The surface this antibody Fv covered on its target, a halobacterial output domain-containing protein from Haloferacales, ran along a strand and into an acidic loop, with a helix and other strands at its edges. All structures and binding outcomes here came from computational prediction, and none was measured in an experiment.

Target sequence: MPDKPSDSLALSEEQKLVTFERHDDALFEDDLLSAFKQADQNLADQDGPMRKFIDFSAVSNLTWENPQLEVRTKVWGYPLRITSDYIIIYSAE

Starting heavy and light chains: VH: EVQLQQSGAELVKPGASVKLSCTSSGFIFTRSPMQWVKQRPEEGLEWIGRISAARGNAKYDPKFQGKATITVDTSSNTAYLQLNSLTSEDTALYYCTRRDYYVNIGFQYWGQGTLVTVSA VL: DIQMTQSPASLSASVGETVTITCRASGNVGLNLSWFQQKQGKSPQLLVYSAKKLADGVPSRFSGSGSGTQYSLKINSLQPEDFGTYYCQHDDEPPYTFGGGTKLEIK

Predicted starting complex, target first:
Amino acid sequence: MPDKPSDSLALSEEQKLVTFERHDDALFEDDLLSAFKQADQNLADQDGPMRKFIDFSAVSNLTWENPQLEVRTKVWGYPLRITSDYIIIYSAE
Amino acid sequence: EVQLQQSGAELVKPGASVKLSCTSSGFIFTRSPMQWVKQRPEEGLEWIGRISAARGNAKYDPKFQGKATITVDTSSNTAYLQLNSLTSEDTALYYCTRRDYYVNIGFQYWGQGTLVTVSA
Amino acid sequence: DIQMTQSPASLSASVGETVTITCRASGNVGLNLSWFQQKQGKSPQLLVYSAKKLADGVPSRFSGSGSGTQYSLKINSLQPEDFGTYYCQHDDEPPYTFGGGTKLEIK
């Protein structure tokens, strides 16, 4: 039998919606909002503001010079993967 | 009005190097990356690489690693593509392009293209 | 790295017809898929970004669909100005590869 993909390959089978390229000279919260707009989410229907689910200052102050740094969290029920270069949004389903 | 103005056509000999330029206007230069695209007849469009205009770091398609070097000069709002060790395979039209970060996030802005001709 | 397989390579159609061009990604690129039109001697022009969103000024007869690995560009009621070459491109993570192109010729 061929080997099955590992759990790390299962991330590609989560319903990836958007890979958003972060800007060096923009606030993290502005990039996050733009990423959600690209994912075609109706921001007005969400359960409260983004800051209810994620601390923008805490994320911005991480040592992003480390290429191994990754933040995995949820905002509005959507799983997020944040790296130095990208914000990746996955489907809540 | 956002515009990308590219340098003029180049006629060069095999083995030489060439450096192409792309100057942005009507846009905050550091807002989005600049990318370079190669087009040979019959092969279509090929992505070469992109550079963060703010940080100056570049990423390349592996097939252009060592062939292409992308740099920026933020004081002149200009990105550069240097092509080394030119061969006939490098004869092509070279485009610069940028995202419209604010409106549609796609690569909406394209330069007019620079033709590089490599002949003995 | 993700490769884009675009089909068909060429297509002939008459004014007024509806055509569909497809792209398949070798891995999941989500909504990170764009379509471009290139007319002879001109720079590419963005038609669709984020798989389904029309760029400014693009007529509504163009529509994009798909997500994940399968994508389509549909052109309803072809006009004479629609001939040219169409390319898909993903912009998930570099390299941002293009499809091989579809040359659309109007009969």

Numbering is sequential along each chain rather than following an antibody scheme. At the start, the light chain lay against target L17 to T19, while the heavy chain faced target E21 to D25. Each round was compared with the template, meaning the best design up to that point.

## Round 1: light N28Q

For predicted binding, light N28Q was neutral. The CDR-L1 asparagine only grazed target E14 and K16, and the longer glutamine rested against E13 and E14 without any apparent advantage. The template stayed.

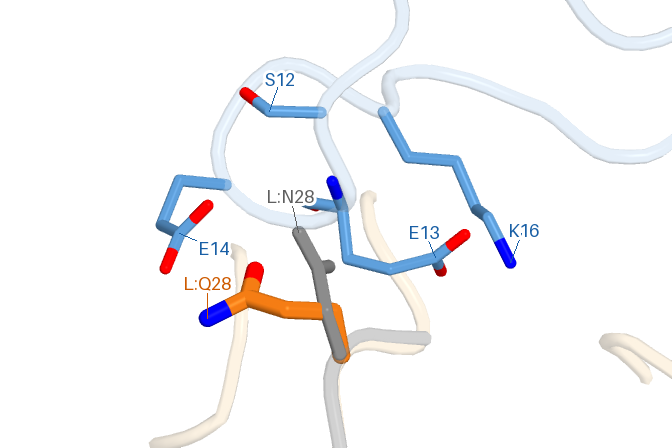
Light N28Q beside target S12, E13, E14 and K16, with the old side chain gray, the new one orange and the target blue. The close-ups each come from a single predicted structure, whose polar contacts are dashed; the text counts only contacts that most of the models share.

## Round 2: heavy P33D

The predicted outcome for heavy P33D was a loss, so it was dropped. This CDR-H1 proline had sat against target E21, and with aspartate the complex could not be placed reliably. Repulsion between neighboring carboxylates was a likely cause.

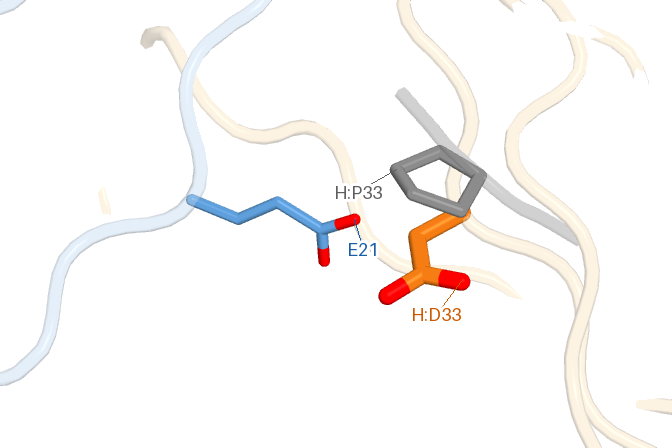
Heavy P33D near target E21.

## Round 3: heavy T30S

Heavy T30S left modelled binding about the same and was not kept. The CDR-H1 threonine hydrogen-bonded to target D25, whereas serine merely brushed H23 and D25, suggesting that the bond contributed little.

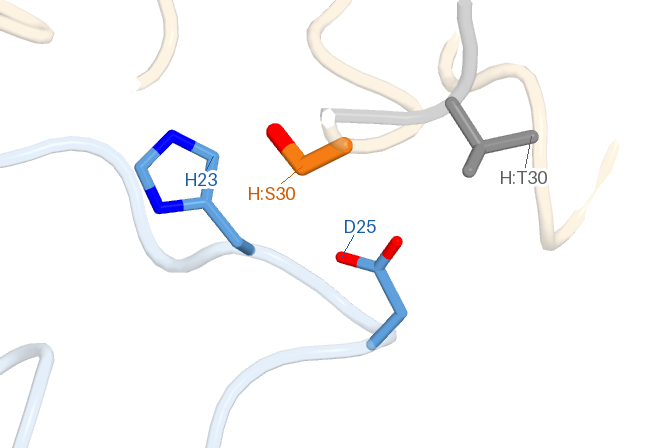
Heavy T30S near target H23 and D25.

## Round 4: heavy P33R

For predicted binding, heavy P33R was beneficial, and it became the template. Arginine kept proline's contact with target E21, added salt bridges to E21, D24 and D85, and hydrogen-bonded to the R22 backbone. Heavy Y101 also gained a backbone hydrogen bond to target H23. A long, positive side chain apparently suited this cluster of acids.

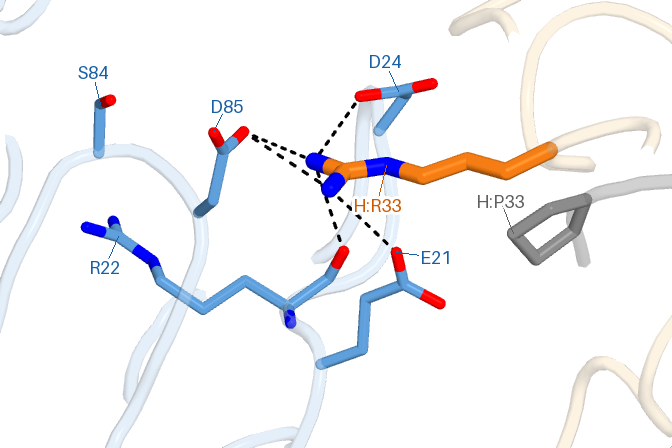
Heavy P33R among target E21, R22, D24, S84 and D85.

## Round 5: light Y96S

The computed outcome for light Y96S was a loss, and tyrosine stayed. It had hydrogen-bonded from CDR-L3 to target Y86, while serine, probably too short, made no lasting contact. Heavy R33 also lost its salt bridge to target D85, and CDR-L2 lost hydrogen bonds to target K37 and Q38.

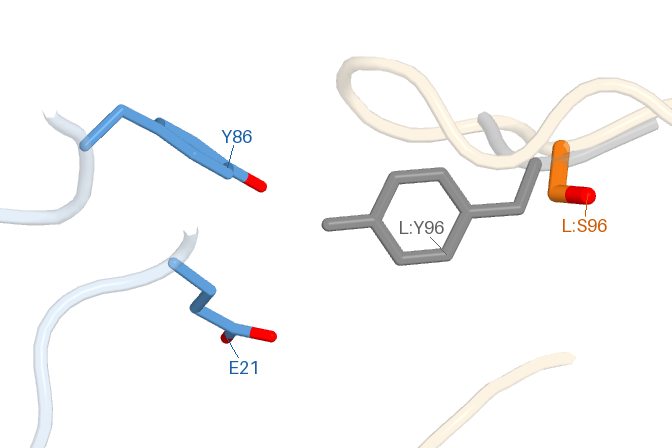
Light Y96S near target E21 and Y86.

## Round 6: light N32H + Y96M

Light N32H + Y96M brought a large loss of predicted binding and was discarded. In CDR-L1, N32 had touched target T19 and hydrogen-bonded to its backbone, while Y96 had bonded to target Y86. The variant gave no trustworthy binding arrangement, and the blame could not be divided between the replacements.

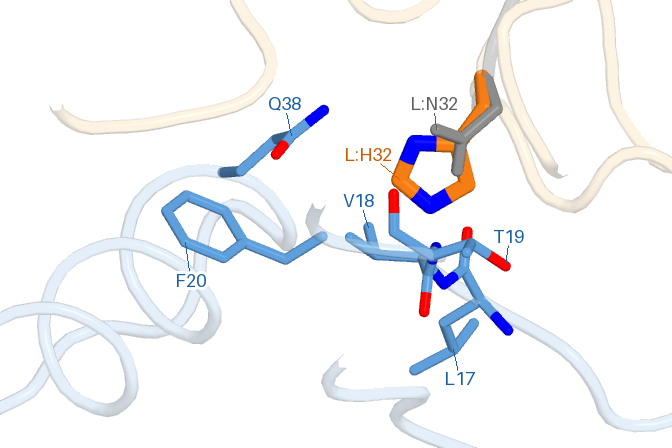
Light N32H, laid onto the template's pose, beside target L17 to F20 and Q38.

## Round 7: light P94R

For modelled binding, light P94R was beneficial and was carried forward. The CDR-L3 proline had simply leaned on target Y86. Arginine hydrogen-bonded to Y86, through backbone as well as side chain, and formed salt bridges with E21 and D85.

Heavy R33 gave up its bridges to target D24 and D85, and heavy R50 its bridge to D85, while heavy R55 and N57 picked up contacts with D24. The chains seemed to share out the acids more favorably.

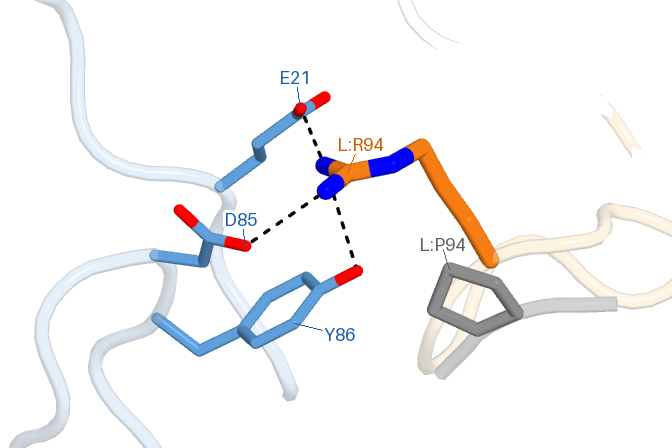
Light P94R with target E21, D85 and Y86.

## Round 8: light D92Q

The predicted result of light D92Q was a loss, leaving the template unchanged. Glutamine preserved this CDR-L3 aspartate's contact and hydrogen bond with target T19, but not its salt bridge with K16. Light N28's backbone bond to target K16 went too. Negative charge seemed useful opposite that lysine, even on an acidic target.

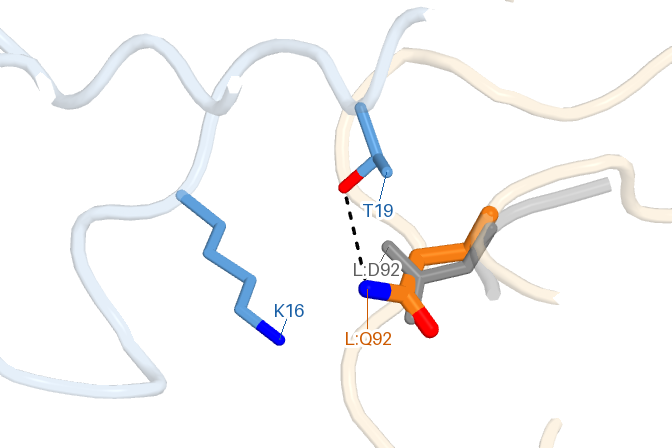
Light D92Q with target K16 and T19.

## Round 9: heavy N104S + light E93P

With heavy N104S + light E93P, predicted binding fell sharply, and neither was kept. In CDR-H3, N104 had touched target F20 and hydrogen-bonded to Q38, whereas serine held no stable contact. In CDR-L3, proline rested on target T19 and Y86 but lacked glutamate's salt bridge to R81. Either loss, or both, could have been responsible.

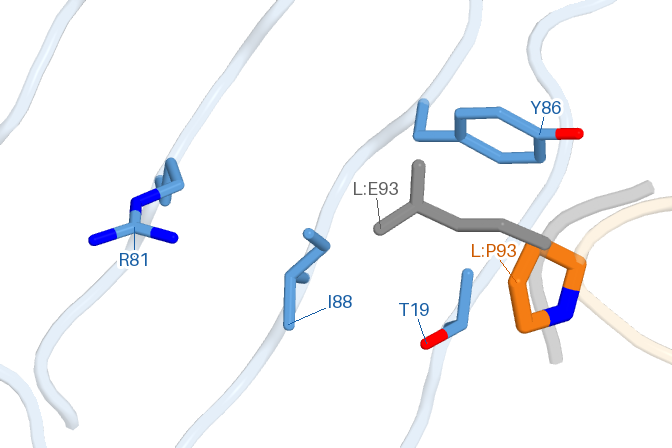
Light E93P near target T19, R81, Y86 and I88.

## Round 10: light N32R

For predicted binding, light N32R was strongly detrimental and was rejected. Arginine still touched target T19 but lost asparagine's hydrogen bond to its backbone. Neighboring light L31 lost both its backbone pairing and its packing with target L17. The bulkier residue probably pushed CDR-L1 off the strand.

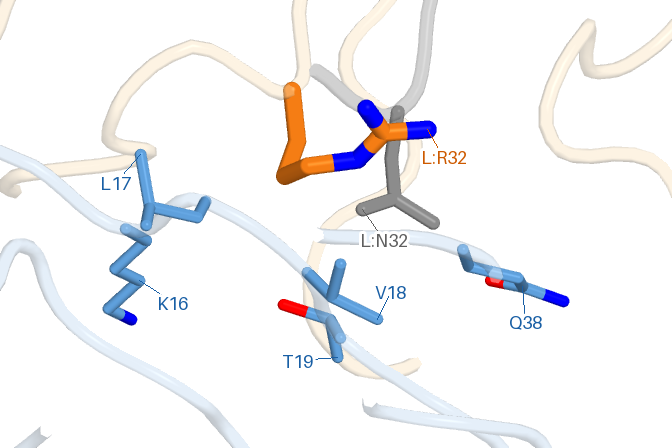
Light N32R beside target K16 to T19 and Q38.

## Round 11: heavy R55T + Y101K

The computed outcome for heavy R55T + Y101K was a gain, giving a new template. In CDR-H2, arginine had only rested on target D24, while threonine hydrogen-bonded to it and touched D25 too. In CDR-H3, tyrosine had hydrogen-bonded to target H23 and D25. Lysine kept contact with H23, bonded to the D25 backbone and formed a salt bridge with that aspartate. Both plausibly suited the acidic loop, but neither was tested alone.

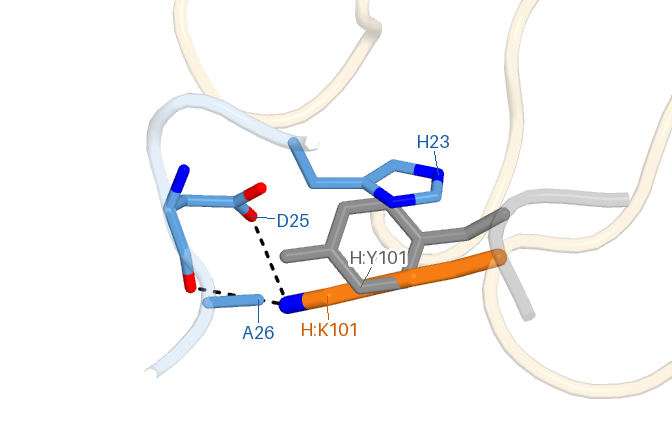
Heavy Y101K with target H23, D25 and A26.

## Round 12: heavy A54R + light N28Q

Heavy A54R + light N28Q produced no real change in predicted binding, so the template stood. In CDR-H2, alanine had hardly reached target D25, and arginine formed a salt bridge with it. Light Q28 kept the backbone bond to target K16 but traded a hydrogen bond to the E13 backbone for contact with E14. The new bridge may have been redundant, since heavy K101 already paired with target D25.

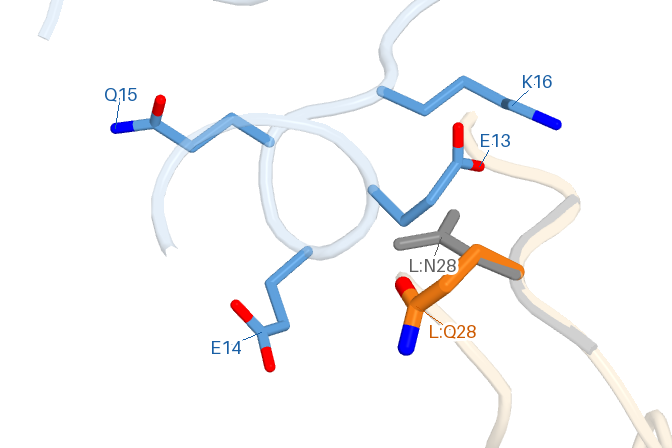
Light N28Q beside target E13 to K16.

## Round 13: light N28Q

For modelled binding, light N28Q alone was neutral and was not adopted. Glutamine again touched target E13 and E14, losing the hydrogen bond to E13 and keeping the backbone bond to K16. This made it unlikely that round 12 had concealed a gain cancelled by a loss.

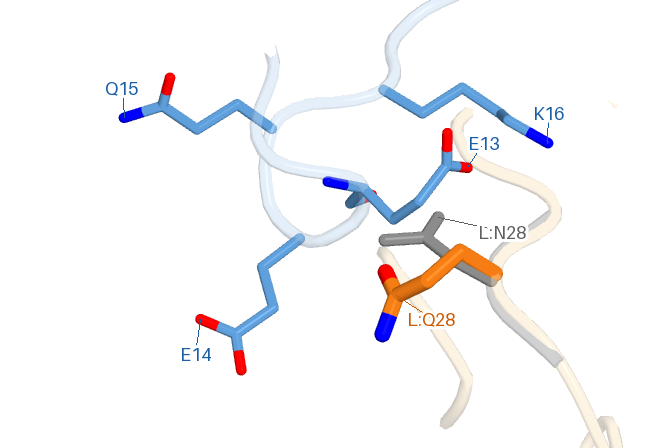
Light N28Q with target E13, E14, Q15 and K16.

## Round 14: light L31M + Y96L

The predicted outcome for light L31M + Y96L was a large loss, and both were dropped. Methionine retained the backbone pairing with target L17 but lost leucine's packing against L17, V18 and A39. Y96 had by now been hydrogen-bonding to target E21, and leucine there made no persistent contact. Heavy-chain contacts with the acidic loop also shifted. Neither replacement could be singled out.

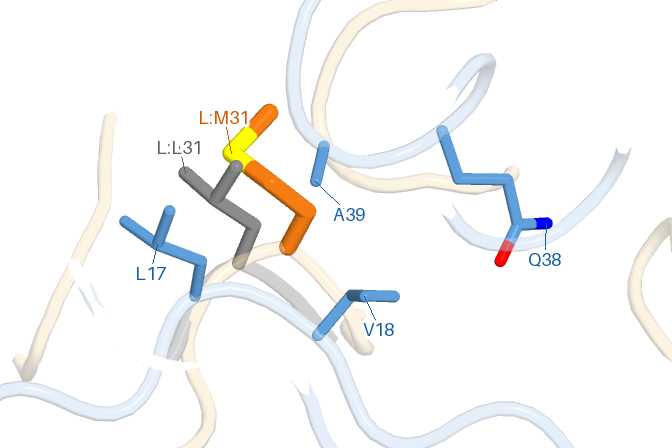
Light L31M near target L17, V18, Q38 and A39.

## Round 15: light L31V

With light L31V, predicted binding declined, so leucine stayed. Valine kept the backbone pairing with target L17 and touched V18 and Q38, but no longer packed against L17 or A39. It was probably too short to fill this hydrophobic patch between strand and helix.

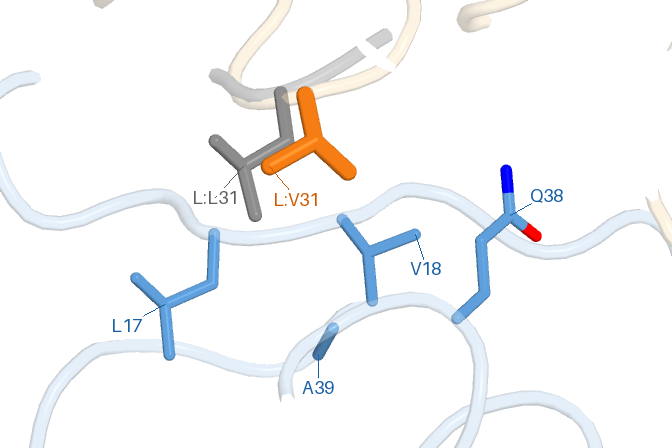
Light L31V near target L17, V18, Q38 and A39.

## Round 16: heavy R33P

For predicted binding, the reversion heavy R33P was detrimental and was not kept. Arginine had formed a salt bridge with target E21, bonded to the E21 and R22 backbones and touched H23. Proline scarcely reached E21. Heavy R99 gained a bridge to that glutamate, but it apparently could not compensate.

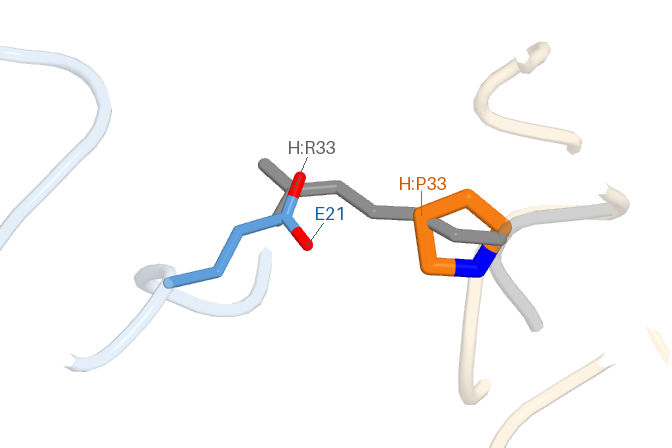
Heavy R33P near target E21, with the old binder laid onto the new pose.

## The resulting design

The best design was the round 11 template, carrying heavy P33R + R55T + Y101K and light P94R. Its predicted binding was far better than the starting design's, with a confidently modelled interface.

Final sequences: VH: EVQLQQSGAELVKPGASVKLSCTSSGFIFTRSRMQWVKQRPEEGLEWIGRISAATGNAKYDPKFQGKATITVDTSSNTAYLQLNSLTSEDTALYYCTRRDKYVNIGFQYWGQGTLVTVSA VL: DIQMTQSPASLSASVGETVTITCRASGNVGLNLSWFQQKQGKSPQLLVYSAKKLADGVPSRFSGSGSGTQYSLKINSLQPEDFGTYYCQHDDERPYTFGGGTKLEIK

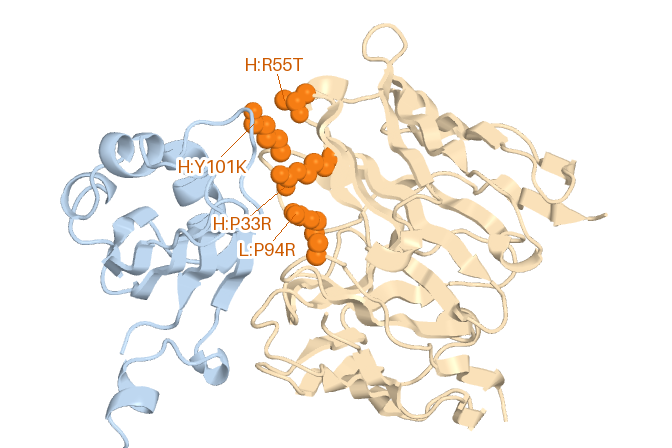
The final complex, with the target pale blue, the binder pale orange and the side chains changed from the start as orange spheres.

## What this target wanted

The predictions favored positive side chains reaching the target's acids: arginines at heavy 33 and light 94 around E21 and D85, and, as a jointly tested pair, heavy K101 and T55 at D24 and D25. Where the target was basic, they favored acids, with light D92 opposite K16 and, less certainly, light E93 opposite R81.

Along the target's L17 to T19 strand, fit appeared to matter most. The models preferred leucine at light 31 for hydrophobic packing and a compact asparagine at light 32 for backbone hydrogen bonding. They also preferred light Y96, able to reach target E21 or Y86. Heavy N104 at target Q38 looked worth keeping, though it was never changed alone, while light 28 and heavy 30 tolerated conservative replacements.

The predictions argued against aspartate or proline at heavy 33, bulk at light 32, shorter side chains at light 31 or 96, and removing the charge at light 92. Extra positive charge showed no predicted benefit at heavy 54, where target D25 already had a partner.